Researcher: The target is a bacterial acyl carrier protein, with this sequence: MNSMHAEIRSFVVTNFLFGDTSRAPGDADSLLATGVVDSTGVLELVEFLEGDLGVPVADHETVPANLDSIDNIARFVDKKRAGVSA

The starting nanobody, numbered sequentially along its chain, is: QVQLVESGGGLVQPGGSLRLSCAASGSTSKYTVMGWYRQAPGKQRELVAHITTRGRTLYADSVKGRFTISRDNAKNTVYLQMNSLKPEDTAVYYCNEFYVAPLPSNPNILELYESWGQGTQVTVSS

The predicted pose of the binder on its target:
């Protein structure tokens, strides 16, 4: 079990769906296309990443490849936490 | 154990205002929803308003434009400013706090964890 996926999933369902687990997206589902995250929700995701997970997010990194699914967000976090070692 | 303490209820005339407060203690989640429900005699409990830790709000249609929910995360306290009160707003108002998290025994299942206050009476009568 990847604890990062679990934490992101918990935030998404709590914050954007007000706890409605019947609407919980699958980890690969598009957050934007399903309407789970709207335009202001991207800012809330960035605040979650920076404020709660400690992951800095540059303006150019606020793109769907990084943010449009629980899988993408988890991969982005893993990359940021590991990627500077190179 | 999360404990929720409501205050601010009372008797007010139609058109008046009240401000409810609810302080939470013992919360273990960084990402919660706090909010208010109400229950009038003989009716089902209904949502009044929710607010997330990040400030996202949801209001029942019956209170939009009259009630405002706000939250002070540093004090773990939620407020409900009730303006233009009507007799139909008479009810016991309950504070709650909840979040979802994976069930430890099966992380693919999201479980709702919620706590409720004991309620505070609001009466709108001339």
């Amino acid at each position: 079990m990847n604890s990062m996926h679990a934490e992101i999933r918990s935030f998404v369902v709590t914050n954007f769906l007000f706890g409605d687990t019947s609407r919980a997206p699958g980890d690969a589902d598009s957050l934007l296309a399903t309407g789970v995250v709207d335009s202001t929700g991207v800012l809330e995701l960035v605040e979650f990443l920076e404020g709660d997970l400690g992951v800095p997010v540059a303006d150019h990194e606020t793109v769907p490849a990084n943010l449009d699914s629980i899988d993408n967000i988890a991969r982005f976090v893993d990359k940021k936490r590991a990627g500077v070692s190179a | 154990q999360v404990q929720l303490v409501e205050s601010g209820g009372g008797l007010v005339q139609p058109g008046g205002s009240l401000r409810l407060s609810c302080a939470a203690s013992g919360s273990t989640s960084k990402y919660t929803v706090m909010g208010w429900y109400r229950q009038a005699p003989g009716k089902q409990r209904e949502l009044v308003a929710h607010i997330t830790t990040r400030g996202r709000t949801l209001y029942a249609d019956s209170v939009k434009g009259r009630f405002t929910i706000s939250r002070d995360n540093a004090k773990n306290t939620v407020y409900l400013q009730m303006n233009s009160l009507k007799p139909e707003d008479t009810a016991v108002y309950y504070c709650n706090e909840f979040y979802v998290a994976p069930l430890p025994s099966n992380p693919n299942i999201l479980e709702l964890y919620e706590s409720w206050g004991q309620g505070t009476q609001v009466t709108v009568s001339s």

Modeller: All structures and binding effects here are computed predictions, not laboratory measurements.

Researcher: What does R54K do? In the binder's CDR2, R54 lies against the target's F11, N15, E44 and E47 and forms a salt bridge with D52.

Modeller: It is predicted to bind better than the starting design and becomes the parent, the design on which further replacements are made. K54 keeps the salt bridge and the contacts with F11, N15 and E44, while exchanging E47 for F48. Lysine's slimmer tip may fit more easily among these aromatic and acidic side chains.

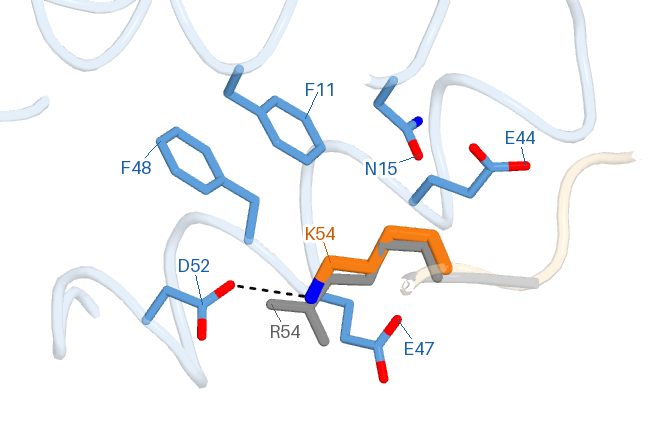
R54K, with the old side chain in gray, the new one in orange and target residues F11, N15, E44, E47, F48 and D52 in blue. Each close-up shows one of several predicted models, with close polar atoms joined by dashes; the description keeps to bonds found in a majority of the models.

Researcher: And H50R? This CDR2 histidine rests against the target's F18.

Modeller: The predicted effect is negative, so H50 stays. Arginine still reaches F18 but finds no additional partner. A compact ring may suit that hydrophobic neighbour better than a long, charged chain.

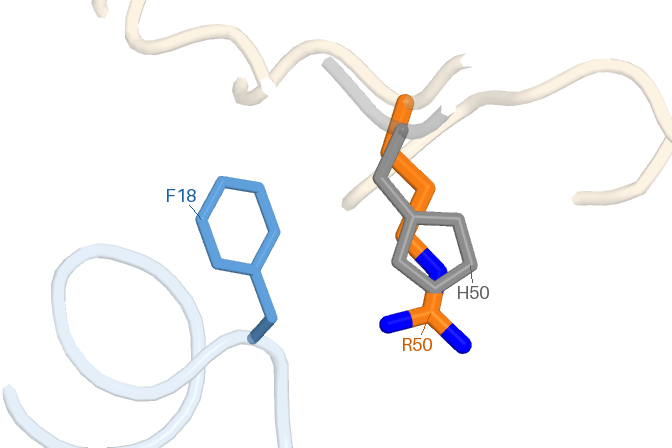
H50R beside the target's F18.

Researcher: In CDR3, P102 only grazes the target's A6 and S10. What happens with P102L?

Modeller: The modelled interface deteriorates, and proline is kept. Leucine makes fuller contact with A6, so packing alone doesn't explain the result. Proline restricts the backbone and may help hold this long loop in shape.

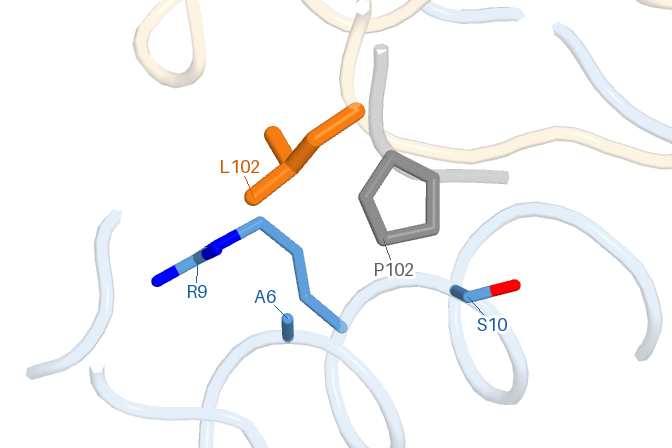
P102L with target residues A6, R9 and S10.

Researcher: Consider T57V in CDR2, where threonine has only a glancing contact with the target's F18.

Modeller: Predicted binding is essentially unchanged, and the parent stands. Valine puts a methyl in place of the hydroxyl and remains just as marginal to F18.

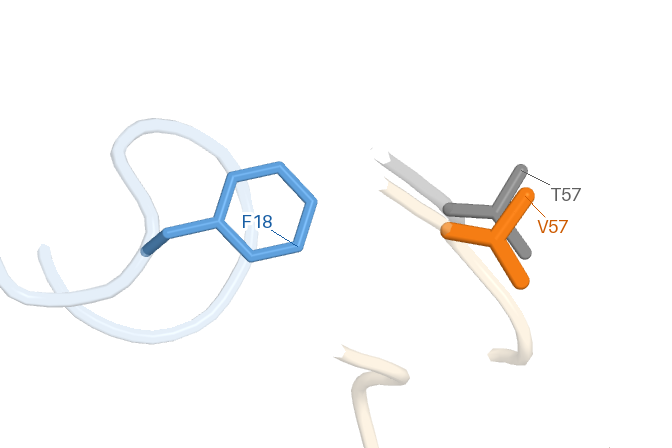
T57V near the target's F18.

Researcher: What about T57I, a larger replacement for that same threonine at the fringe of F18?

Modeller: The predicted effect is neutral again, so T57 remains. Isoleucine also merely brushes F18. Together, the two mutants suggest that this side chain is poorly placed to turn extra hydrophobic surface into useful contact.

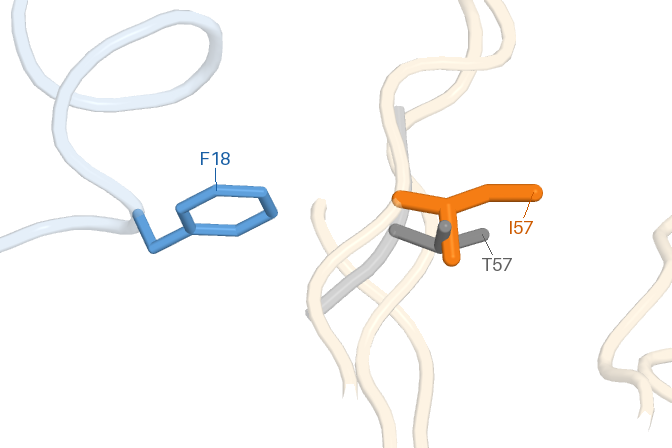
T57I near the target's F18.

Researcher: N108 in CDR3 has no consistent contact with the target. How does N108G fare?

Modeller: It is predicted to bind about as well as the parent and isn't adopted. Glycine makes no lasting contact either, and the loop seems to tolerate losing the side chain.

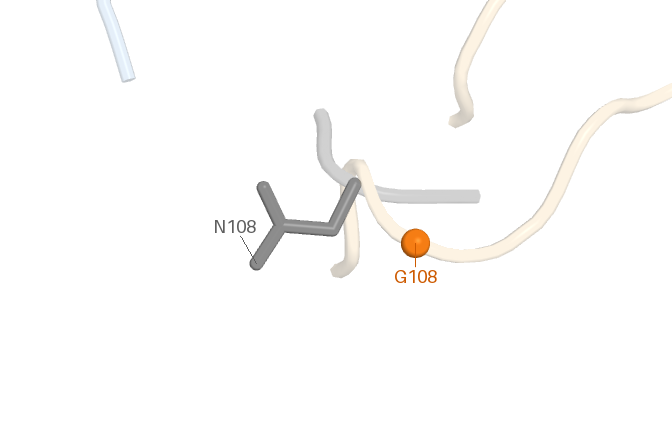
N108G, with the old binder superimposed on the new pose and no target residue close enough to be drawn.

Researcher: R56 in CDR2 touches the target's F16, F18 and E44, and forms salt bridges with both D38 and E44. What does R56L give?

Modeller: It is predicted to diminish binding greatly, so arginine stays. Leucine still touches F16 and E44, but both salt bridges and the F18 contact disappear. Elsewhere, the binder's Y31 loses its hydrogen bond to the target's E7, while the binder's F98 gains contact with G19. The likely problem is that leucine offers a hydrocarbon surface but nothing to balance the two acids.

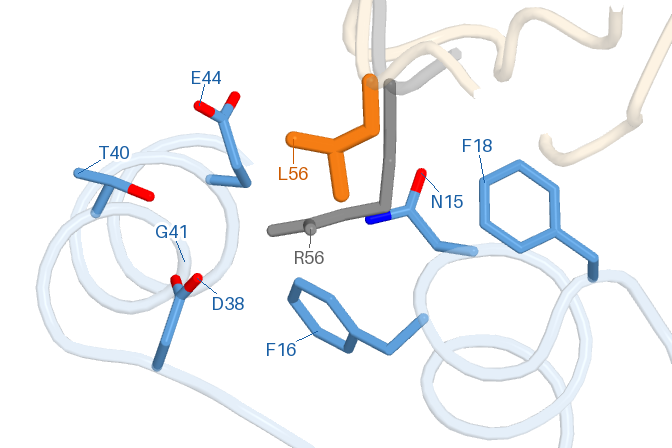
R56L with target residues including F16, F18, D38 and E44.

Researcher: Take A101F in CDR3. The alanine just skims the target's S10.

Modeller: Here the modelled interface improves, and this mutant becomes the parent, with K54 carried along. F101 lies against A6 and S10 on the target's first helix, and the binder's Y99 gains contact with T14. Those two small helix residues probably leave room for a broad ring to cover surface that alanine could not reach.

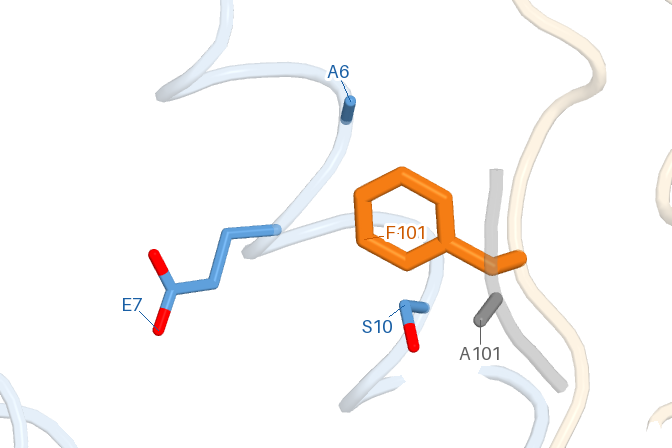
A101F with target residues A6, E7 and S10.

Researcher: P107, further along CDR3, contacts the target's M1. What is the effect of P107L?

Modeller: There is no appreciable change in predicted binding, so P107 stays. Leucine keeps the M1 contact, and its backbone hydrogen-bonds to the target's R9. Proline made that bond in the starting design too, so it doesn't depend on leucine.

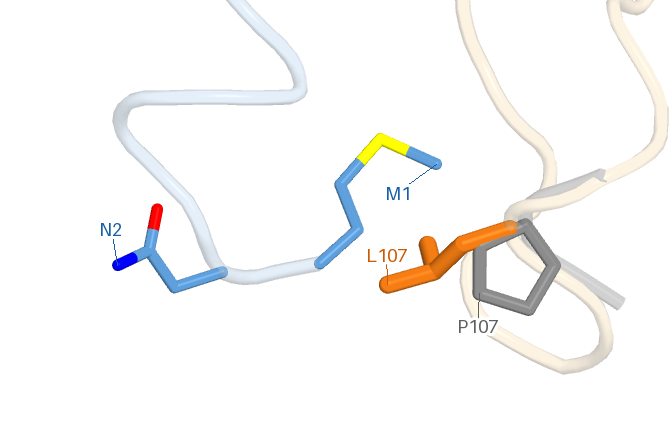
P107L with the target's M1 and N2.

Researcher: And L58I? This CDR2 leucine sits against the target's F18.

Modeller: The two are predicted to bind about equally, and L58 is retained. Isoleucine preserves the F18 contact, which suggests that either branching pattern supplies enough hydrophobic surface here.

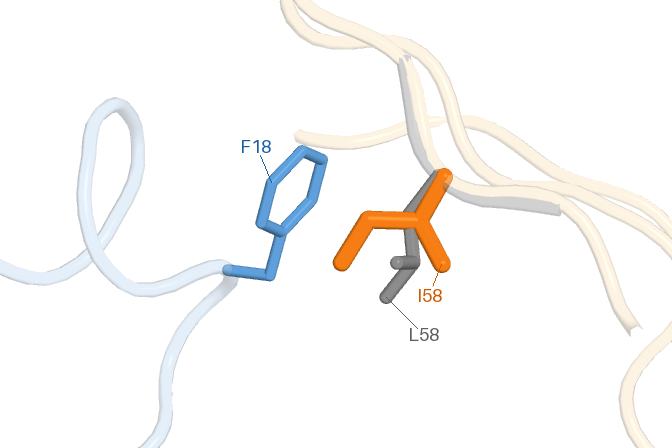
L58I beside the target's F18.

Researcher: F98 in CDR3 also leans on the target's F18. How does F98L compare?

Modeller: That mutant is predicted to bind worse, leaving the parent as it is. Leucine only brushes T14, F18 and G19. Other binder residues lose contacts as well: K54 with E47, Y99 with T14 and F101 with S10. The aromatic ring probably has the reach to meet F18 properly, and may help seat the rest of the binder.

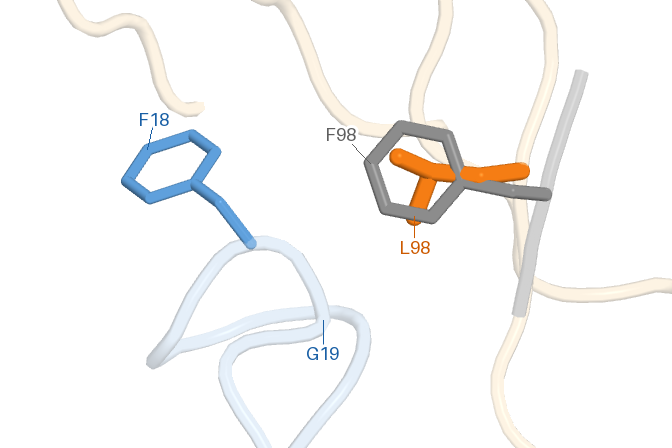
F98L with the target's F18 and G19.

Researcher: Returning to P107 and its contact with the target's M1, what about P107Q?

Modeller: The predicted effect is negligible, and proline stays. Glutamine gives up M1 and makes the backbone hydrogen bond to R9, while the binder's F101 picks up contact with E7. Since proline, leucine and glutamine perform alike, the side chain at 107 seems to matter little.

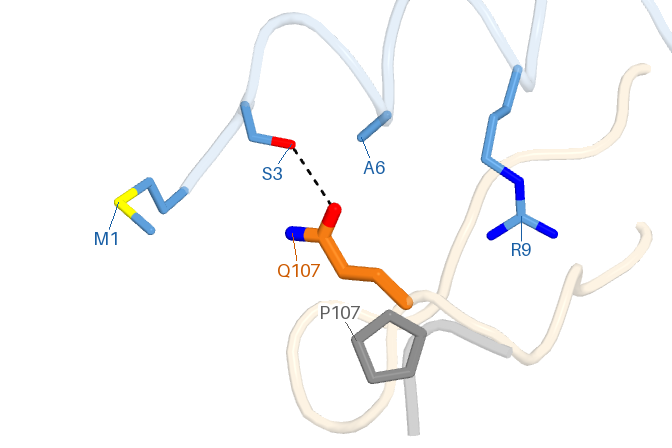
P107Q with target residues M1, S3, A6 and R9.

Researcher: What does R56K do? The parent's arginine lies along the target's F16 and F18 and pairs with D38 and E44.

Modeller: Its predicted effect is negative, so R56 is kept. Lysine holds on to both phenylalanines and the E44 salt bridge, but loses the bridge to D38. The binder's K54 also loses contact with E44. Arginine's broad guanidinium group can probably span two acids where lysine serves only one. That fits the steeper predicted loss with leucine, which pairs with neither.

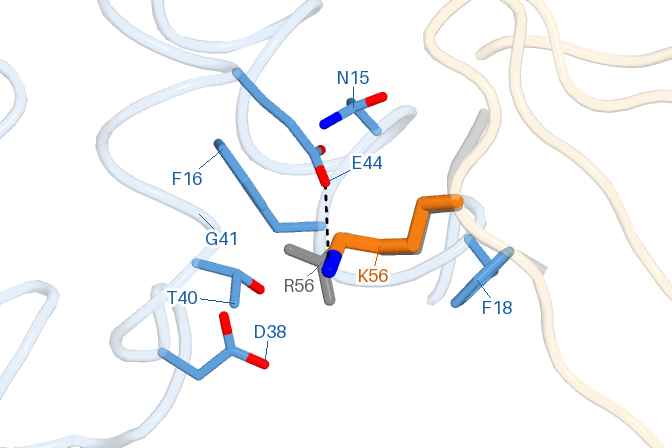
R56K with target residues including F16, F18, D38 and E44.

Researcher: F101 covers the target's A6 and S10. What happens with F101L?

Modeller: It is predicted to diminish binding, and phenylalanine remains. Leucine loses A6 and scarcely reaches S10, and the contact between the binder's Y99 and the target's T14 goes too. This resembles the picture with alanine, suggesting that the position needs the size or flat face of a ring, beyond simply being hydrophobic.

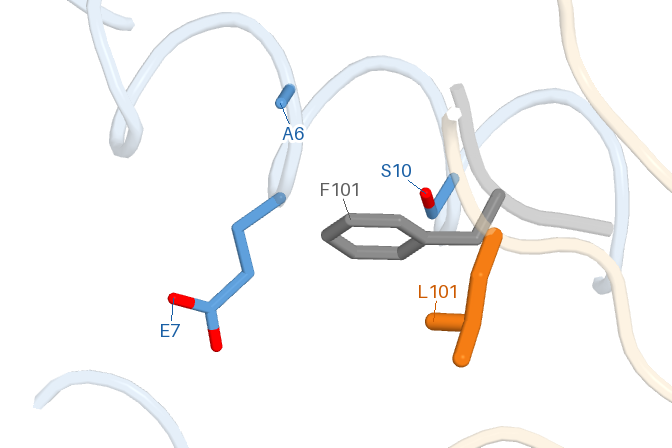
F101L with target residues A6, E7 and S10.

Researcher: In CDR1, T32 makes slight contact with the target's T14. How does T32I do?

Modeller: The modelled interface deteriorates, so T32 stays. Isoleucine touches T14 just as lightly, and the contacts don't explain the difference.

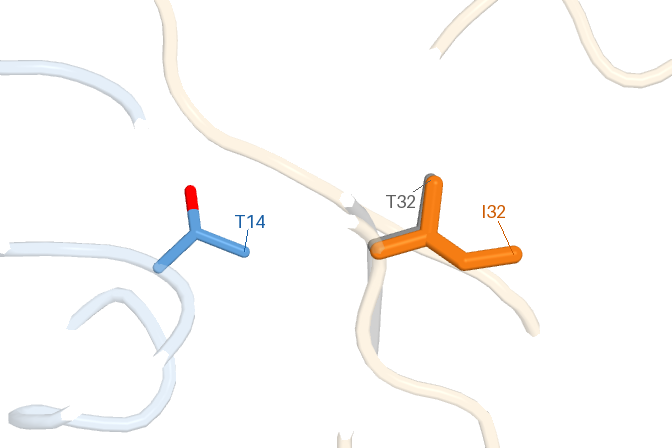
T32I near the target's T14.

Researcher: Its CDR1 neighbour Y31 hydrogen-bonds to the target's E7 and rests against E7, F11 and F48. What about Y31E?

Modeller: This replacement is predicted to boost binding, and it joins K54 and F101 in the parent. E31 keeps contact with F11 and now touches D52, but gives up E7 and F48. It also puts a negative charge close to the acidic D52, and the binder's K54 loses its salt bridge to that residue. These changes would ordinarily look unfavorable, so the contacts don't account for the predicted gain.

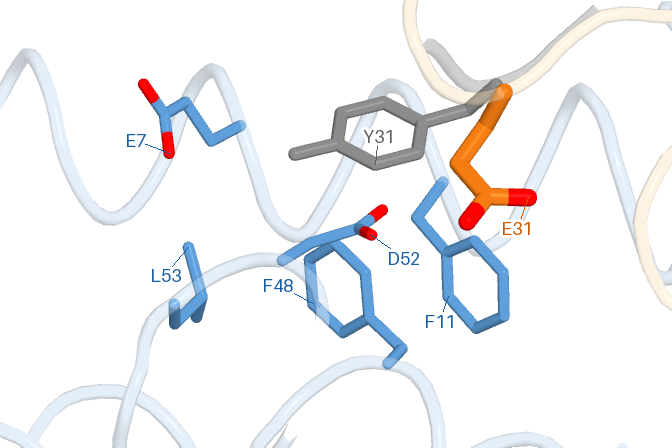
Y31E with target residues E7, F11, F48, D52 and L53.

Researcher: In this parent, K54 touches the target's F11, N15, E44, E47 and F48. What does K54L give?

Modeller: The mutant is predicted to bind worse, and lysine is retained. Leucine keeps F11, E44 and E47 but loses N15 and F48, while the binder's F101 gains contact with E7. Even without a salt bridge, lysine's length and charge may suit this acidic patch. Across the three residues at 54, a long, slender, positive side chain seems the best fit.

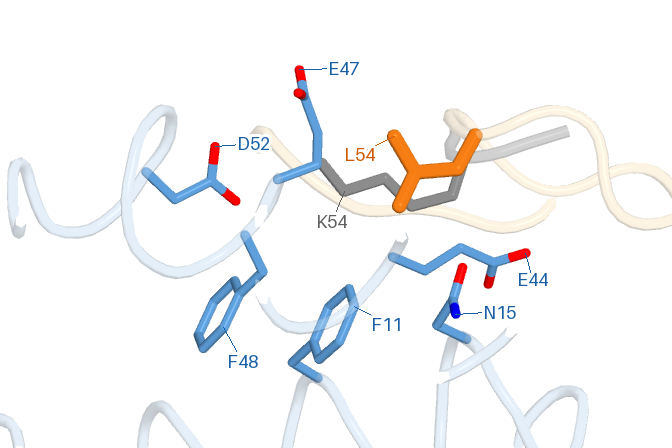
K54L with target residues F11, N15, E44, E47, F48 and D52.

Researcher: Which design comes out best overall?

Modeller: The one carrying Y31E+R54K+A101F, which is predicted to bind far better than the starting design and has a confidently modelled interface. Its sequence is: QVQLVESGGGLVQPGGSLRLSCAASGSTSKETVMGWYRQAPGKQRELVAHITTKGRTLYADSVKGRFTISRDNAKNTVYLQMNSLKPEDTAVYYCNEFYVFPLPSNPNILELYESWGQGTQVTVSS

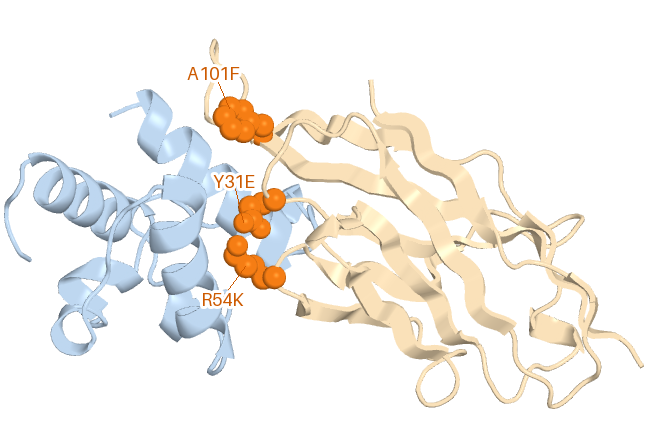
The final complex, with the target in pale blue, the binder in pale orange and the side chains at 31, 54 and 101 as orange spheres.

Researcher: So what does this target want from a binder?

Modeller: The predictions favor surrounding the target's F18 with rings and hydrophobic side chains, here the binder's V33, H50, L58 and F98. Position 98 prefers phenylalanine to leucine and 50 prefers histidine to arginine, while 58 accepts leucine or isoleucine.

Near the target's acids, they favor a particular positive residue at each of two binder positions. Arginine at 56 bridges D38 and E44, and lysine at 54 lies among F11, N15, E44, E47 and F48. Leucine is best avoided at both, especially at 56.

Along the target's first helix, they favor an aromatic ring at binder position 101 over A6 and S10, with proline beside it at 102. The binder's V100 makes backbone hydrogen bonds to S10 and T14, and its T52 hydrogen-bonds to N15, although neither position was varied.

In CDR1, glutamate is favored over tyrosine at 31 and threonine over isoleucine at 32, both for unclear reasons. The replacements at binder positions 57, 107 and 108 offer no predicted gain.